The binder, a nanobody, covered a surface of holo-[acyl-carrier-protein] synthase from Actinomycetota where several β-strands lay beside a helix. Its CDR3 ran along the strands, while CDR1, CDR2 and part of the framework met the region where one strand turned into the helix. All structures and changes in binding described here came from computation, and none was measured.

Target sequence: MPIHGVGIDLVELPRFQRTLDRTPSIRGRLFTPMELERCGDRVDRLAARFAAKEAVAKAMGTGIRGFAFLEIEVTNDDLGRPSAVLLGRAAITADRLGIIAVHLSLTTATETVAAYAVAER

Starting binder sequence: AVQLQASGGGFVQPGGSLRLSCAASGFTDSTYYMGWFRQAPGKEREFVSYISGSGGSTYYADSVKGRFTISRDNSKNTVYLQMNSLRAEDTATYYCAKNDNRPNGGTIYPRLYWGQGTQVTVSS

Co-folded model of the target and the binder:
Amino acid sequence: MPIHGVGIDLVELPRFQRTLDRTPSIRGRLFTPMELERCGDRVDRLAARFAAKEAVAKAMGTGIRGFAFLEIEVTNDDLGRPSAVLLGRAAITADRLGIIAVHLSLTTATETVAAYAVAER
Amino acid sequence: AVQLQASGGGFVQPGGSLRLSCAASGFTDSTYYMGWFRQAPGKEREFVSYISGSGGSTYYADSVKGRFTISRDNSKNTVYLQMNSLRAEDTATYYCAKNDNRPNGGTIYPRLYWGQGTQVTVSS
Repeated sequence: MPIHGVGIDLVELPRFQRTLDRTPSIRGRLFTPMELERCGDRVDRLAARFAAKEAVAKAMGTGIRGFAFLEIEVTNDDLGRPSAVLLGRAAITADRLGIIAVHLSLTTATETVAAYAVAER
Repeated sequence: AVQLQASGGGFVQPGGSLRLSCAASGFTDSTYYMGWFRQAPGKEREFVSYISGSGGSTYYADSVKGRFTISRDNSKNTVYLQMNSLRAEDTATYYCAKNDNRPNGGTIYPRLYWGQGTQVTVSS
């Protein structure tokens, strides 16, 4: 099982909340309508999705280059475990790189969210 | 096996319109995104548009916003791309694609299933 890459990201909740408050339009740049509907104004849930997108992009080895945060849509399974769908340019990039799976895990502390992703090919 | 049948390509003058269709079969996924990509000779395949399974979310490349409209009919498992105000730069082979959107225990399956291309040529 060859590992293509790994990614980790940390998000500080108070700082993330200030960013959302300062720039209301940023929600539409970072999150899909489905993500916004599911998260509401919960900063912890929004931060978790942002951290997940960053971790996935890092695991792919590209970072957010050539595609947007909207092109990684974070979902949850029936047990509440995080997952995502790659859309648009993110999808074709993953396909071109031969990535067959990206494993994602999240954890939260009092004021911090961490996301970890492992891409395999 | 997943099968995607794209159709509706042809020759059209600049400013004209075409409607592409993509019928999908051979899968059991209940929720999936479908979309369109295109590839001109000598260029990389590029994203054109995506639509969610419900049809409520649509995404467009900047180069086609306002001119192209994606829609779907889930009773037929078919996605449409209405292309208006066509330009010479829209000339390409158009491919439909389906994602593998099976959330499973924290794993993303980014594979795309591709259909056969349909040629769109915009020329006077």

Residues were numbered sequentially along each chain, not by an antibody scheme. Each mutant carried one replacement in the binder and was compared with the running best, initially the starting design.

The Tyr50Asp mutant was predicted to bind the target better. In CDR2, Tyr50 had rested against target Leu87, whereas the aspartate hydrogen-bonded to the backbone of target Gly88 in the turn. Binder Phe47 and Tyr59 gained contact with target Arg89 and Leu70, respectively, and binder Asn99 bonded to the backbone of target Leu86, although binder Tyr33 left target Val85. A short hydrogen-bond acceptor probably suited the turn better than a bulky ring and let its neighbours settle. This mutant became the running best.

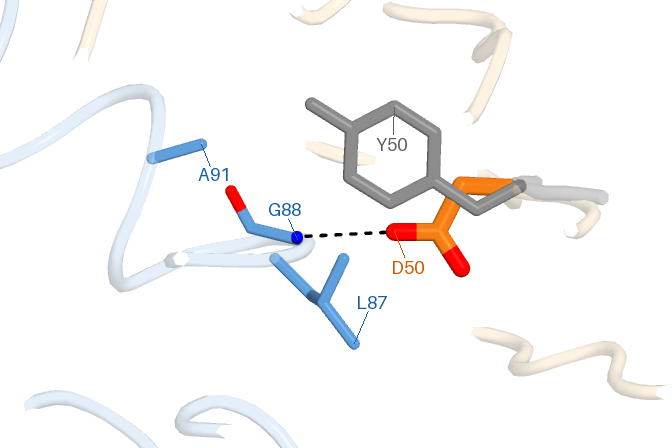
Tyr50Asp, with the old side chain in gray, the new one in orange, and target Leu87, Gly88 and Ala91 in blue. Only one of the repeated predictions is pictured each time, with dashes for its possible hydrogen bonds; the text goes by what most predictions agree on, which may be fewer bonds.

Pro103Arg, in CDR3, was expected to leave binding as it was. The proline had packed against target Ser83, while the arginine only grazed target Thr75, Ser83, Ala84 and Val85, and binder Thr107 lost its backbone hydrogen bond to target Ser83. These contacts apparently mattered little, and proline was retained.

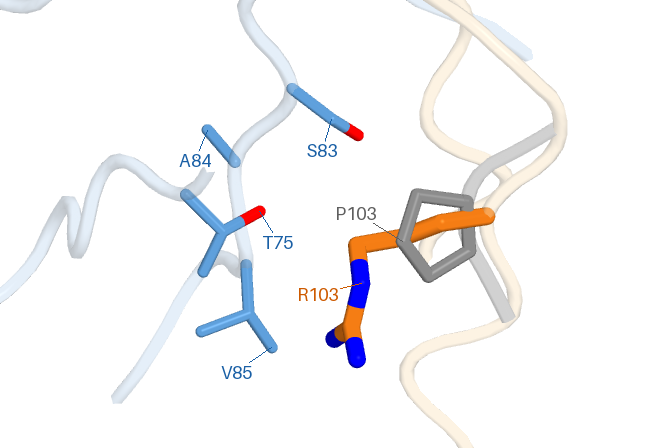
Pro103Arg beside target Thr75, Ser83, Ala84 and Val85.

There was reason to expect that Gly105Ser made binding neither stronger nor weaker. This CDR3 glycine had skimmed target Asp77 and Arg81, and serine added only a light touch on target Pro82. Binder Asn99 and Asn101 lost their respective contacts with target Leu86 and Val85 at no evident cost. The running best was unchanged.

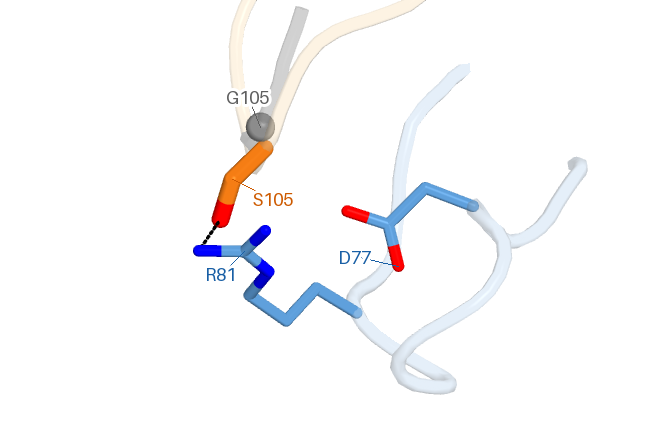
Gly105Ser near target Asp77 and Arg81.

Predicted affinity after Ile108Trp stood far below that of the running best. In CDR3, Ile108 had nestled against target Val56, Ala84 and Val102 while pairing its backbone with that of Val102. Tryptophan kept the pairing but exchanged target Val56 for Leu86. Binder Pro110 lost its own contact with that leucine, and binder Leu112 left target Asp95. The large indole may have crowded the following stretch of the loop out of position, and it was not kept.

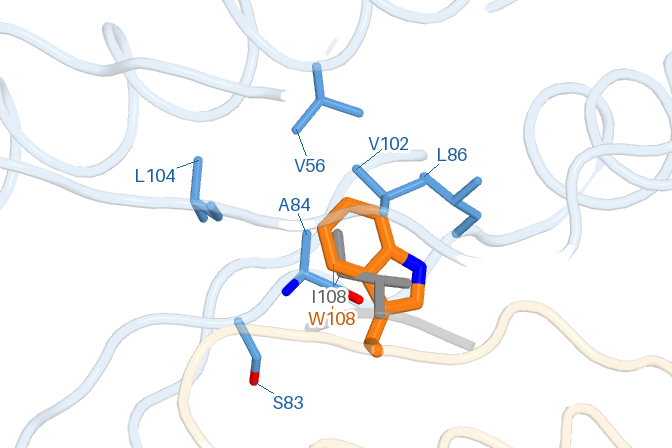
Ile108Trp among target Val56, Ala84, Leu86 and Val102.

The Leu112Ile mutant was computed to bind far worse and was set aside. Leu112, late in CDR3, had lain on the target helix against Ala91, Ile92 and Asp95, and isoleucine no longer reached Ile92. Because the two side chains are similar in size and hydrophobicity, shape was the likely cause: branching nearer the backbone seemed to fit this helix poorly.

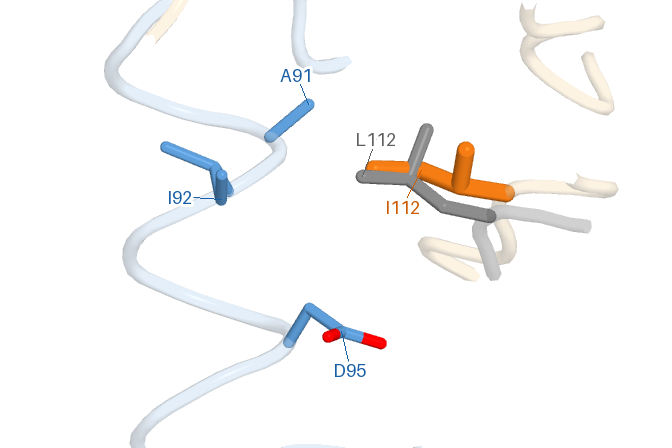
Leu112Ile against target Ala91, Ile92 and Asp95.

Tyr33Arg, in CDR1, was expected to make little difference to binding. The tyrosine had hydrogen-bonded to target Glu73 and leaned on target Leu87. Arginine preserved the leucine contact but formed no bond with the glutamate, despite their opposite charges. That hydrogen bond therefore appeared dispensable, though tyrosine stayed in the running best.

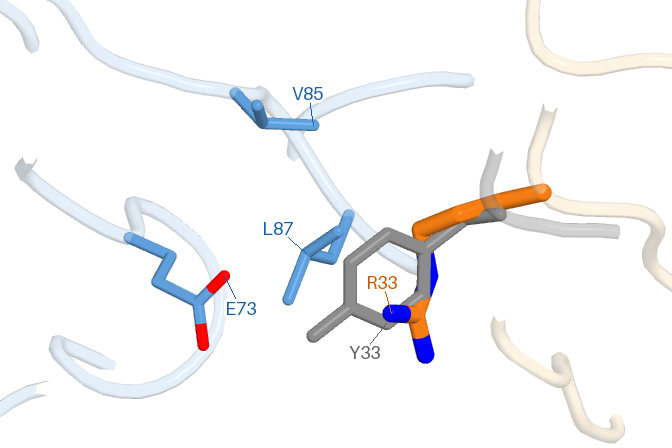
Tyr33Arg with target Glu73, Val85 and Leu87.

There were grounds to expect neither stronger nor weaker binding from Tyr59Ser. The CDR2 tyrosine had touched target Leu70, and the much shorter serine made no persistent contact with the target. The ring's packing seemed to contribute little, and the replacement was not carried forward.

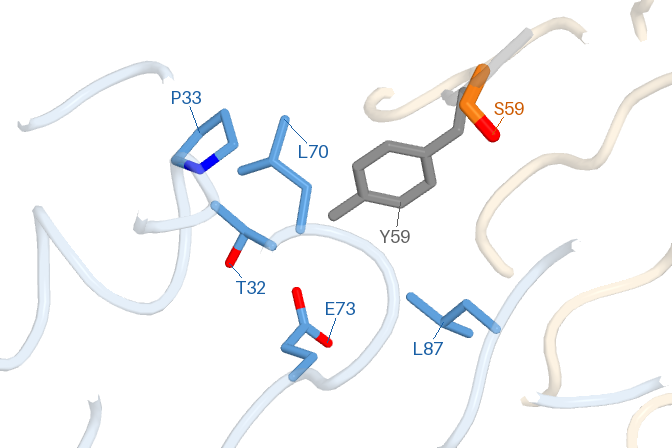
Tyr59Ser in the vicinity of target Leu70, Glu73 and Leu87.

Modelled affinity after Asn101Val fell below that of the running best. Both asparagine and valine at this CDR3 position lay against target Val85, and the only contact lost was elsewhere, between binder Tyr59 and target Leu70. Since Tyr59Ser had removed that contact harmlessly, the contacts did not explain the decline. Asparagine was retained.

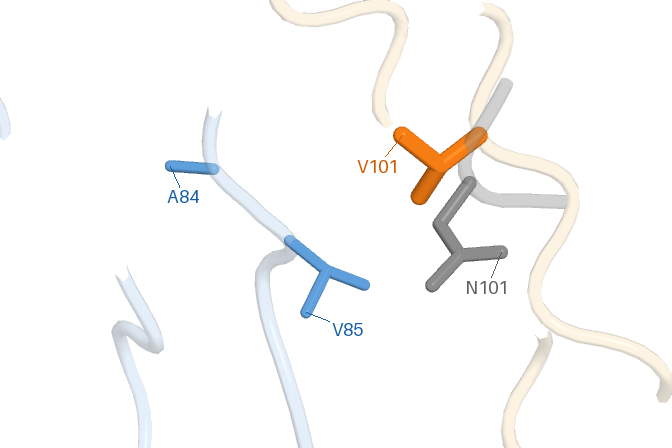
Asn101Val next to target Ala84 and Val85.

The Gly106Ser mutant was predicted to bind about as well as the running best and was not adopted. Gly106 in CDR3 had paired its backbone with that of target Leu104, and serine did the same, although binder Thr107 lost its backbone bond to target Ser83. The position presumably tolerated a side chain because its grip came from main-chain atoms.

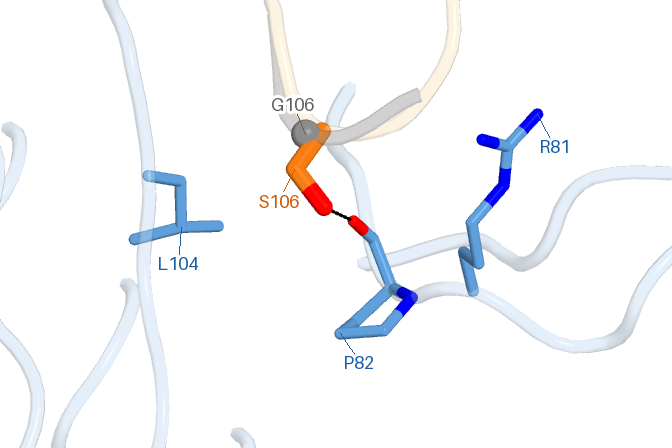
Gly106Ser with target Arg81, Pro82 and Leu104.

Pro110Ile was expected to weaken binding. The CDR3 proline had sat against target Leu86, Ala94 and Ile99. Isoleucine kept these partners and added both packing and a backbone-to-backbone hydrogen bond with target Ile100, while binder Tyr59 left target Leu70. The richer local contacts did not account for the outcome. Proline, which was retained, may have helped by restricting the loop's conformation.

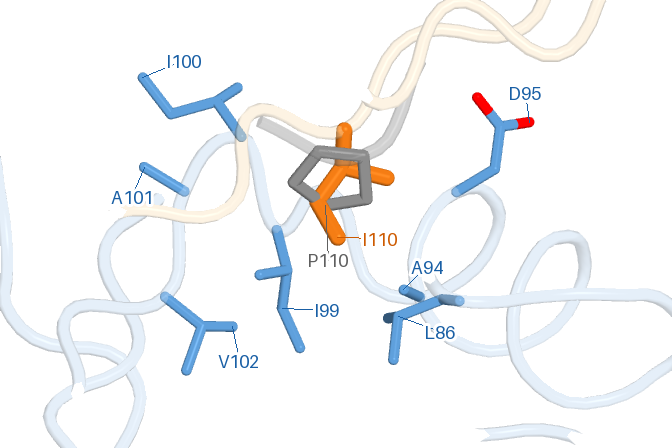
Pro110Ile among target Leu86, Ala94, Ile99 and Ile100.

There was reason to expect that Thr107Val left binding neither stronger nor weaker. Valine, similar in shape but without a hydroxyl, gave up this CDR3 residue's hydrogen bond to target His103, yet still packed against the histidine and kept the backbone bond to target Ser83. Binder Gly106 gained a backbone pairing with target Pro82, and binder Asn101 left target Val85. The hydroxyl was apparently either unnecessary or compensated for, and threonine stayed.

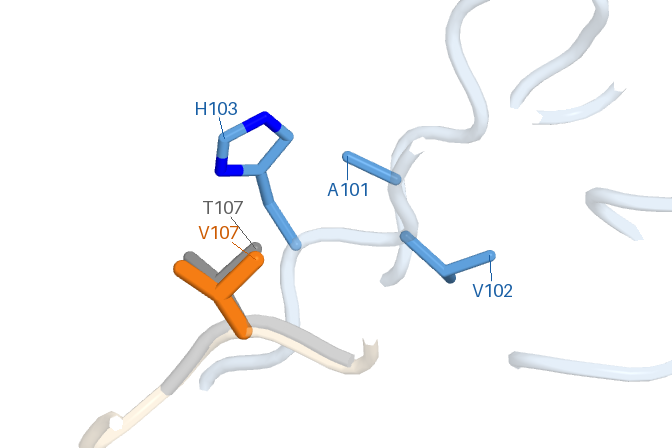
Thr107Val alongside target Ala101, Val102 and His103.

Computed affinity after Ile108Thr stood far above that of the running best. Threonine gave up the isoleucine's packing against target Val56 and Val102, but kept the backbone pairing with Val102, still touched target Ala84, and added a hydrogen bond to the Ala84 backbone. Binder Gly106 gained a backbone bond to target Ser83, while binder Pro110 drew away from target Ala94 and Ile99. Taken with the tryptophan result, this suggested that the site preferred a compact residue able to bond to both target strands over hydrophobic bulk. Tyr50Asp/Ile108Thr became the running best.

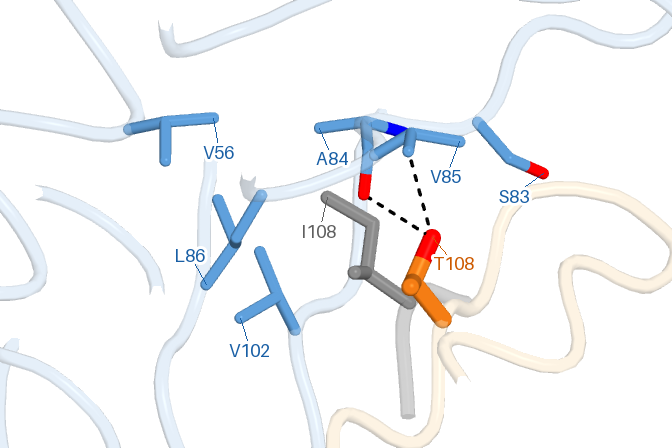
Ile108Thr among target Val56, Ser83, Ala84 and Val102.

The Asn99Tyr mutant was predicted to bind worse. Asn99 in CDR3 had hydrogen-bonded to the backbone of target Leu86, whereas tyrosine bonded to that of target Gly88 and spread over Leu87, Gly88 and Ala91. Binder Tyr33 and Ser57 gained contacts with target Glu73 and Pro33, respectively, but binder Leu112 left target Asp95. The additions seemingly failed to repay the lost bond to the strand and the disturbed helix contact, so asparagine remained.

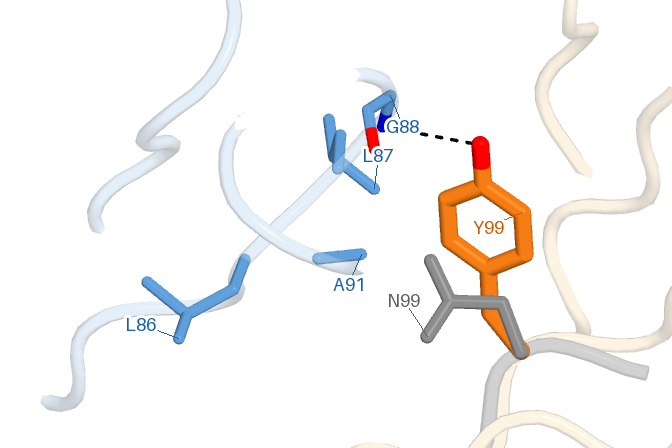
Asn99Tyr beside target Leu86, Leu87, Gly88 and Ala91.

Asn104Tyr was expected to leave binding essentially unchanged. The CDR3 asparagine had only brushed target Ser83. Tyrosine reached target Asp77 and Arg81 and hydrogen-bonded to the arginine, and the backbone of binder Gly105 bonded to the aspartate. Such bonds to charged surface residues may have done little more than replace bonds to water. The replacement was not kept.

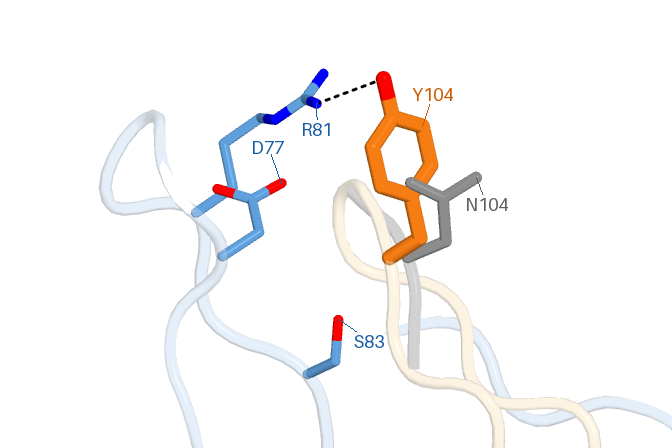
Asn104Tyr near target Asp77, Arg81 and Ser83.

There was reason to expect that Asn101Ile made binding far weaker. In the running best, Asn101 now hydrogen-bonded to the backbone of target Leu86 as well as touching target Val85. Isoleucine kept only the valine contact, while binder Pro110 gained one with target Ala101. The lost bond probably contributed, but Asn101Val had been unfavorable even before that bond appeared, so a nonpolar, β-branched residue may also have suited this part of the loop poorly. Asparagine again stayed.

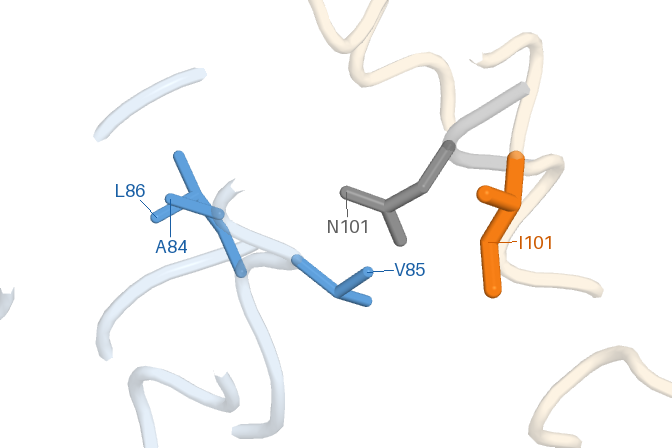
Asn101Ile next to target Ala84, Val85 and Leu86.

Predicted affinity after Gly106Lys stood level with that of the running best. Lysine preserved the backbone pairing with target Leu104, lost the backbone bond to target Ser83 and lay against target Arg81. As with serine, the pairing seemed to matter more than the side chain, and glycine was retained.

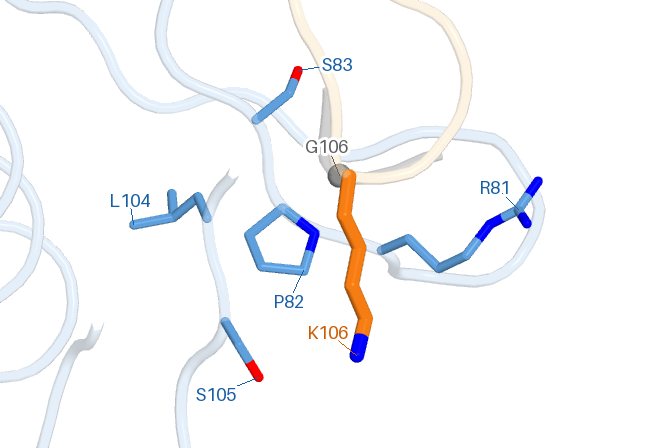
Gly106Lys with target Arg81, Ser83 and Leu104.

The Leu112Asn mutant was computed to bind far worse and was discarded. Leucine had covered target Ala91, Ile92 and Asp95, but the mutant could not be placed reliably on the target, so its contacts were unknown. Together with Leu112Ile, the result suggested that the helix needed both the nonpolar character and the shape of leucine.

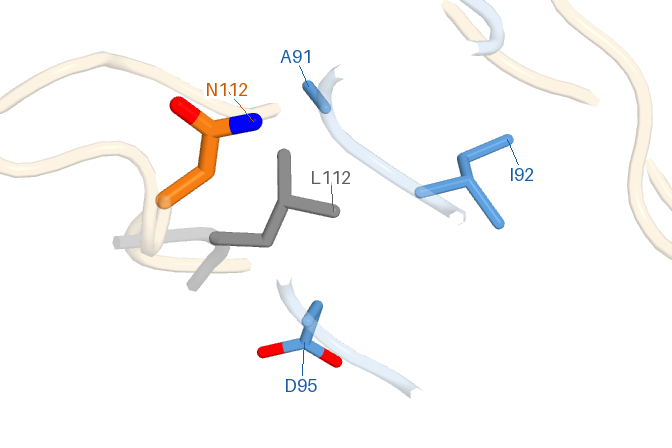
Leu112Asn with target Ala91, Ile92 and Asp95.

The best design overall was Tyr50Asp/Ile108Thr, which was predicted to bind far better than the starting design and had a confidently modelled interface.

Final binder sequence: AVQLQASGGGFVQPGGSLRLSCAASGFTDSTYYMGWFRQAPGKEREFVSDISGSGGSTYYADSVKGRFTISRDNSKNTVYLQMNSLRAEDTATYYCAKNDNRPNGGTTYPRLYWGQGTQVTVSS

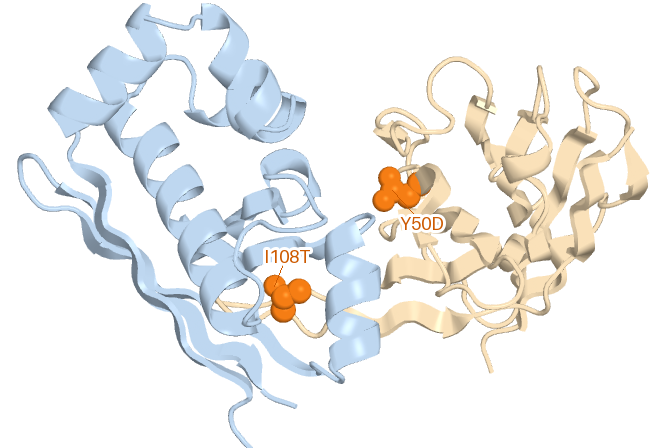
The final complex, with the target in pale blue, the binder in pale orange, and the side chains of Tyr50Asp/Ile108Thr as orange spheres.

Overall, the predictions favored a binder that met the target's backbone with short polar side chains: Asp50 at target Gly88, Thr108 at target Ala84, and Asn99 and Asn101 at target Leu86. Binder positions 106 and 108 also paired through their main chains with target Leu104 and Val102. Nonpolar contacts appeared to depend on shape, with proline preferred at binder position 110 and leucine at 112, where it joined framework Phe37, Arg45 and Trp114 around target Ile92. Binder positions 33, 59 and 103 to 107 accepted the replacements tried without gain. The predictions disfavored large aromatic rings at binder positions 50, 99 and 108, valine or isoleucine at 101, isoleucine at 110, and isoleucine or asparagine at 112, even where such residues added contacts.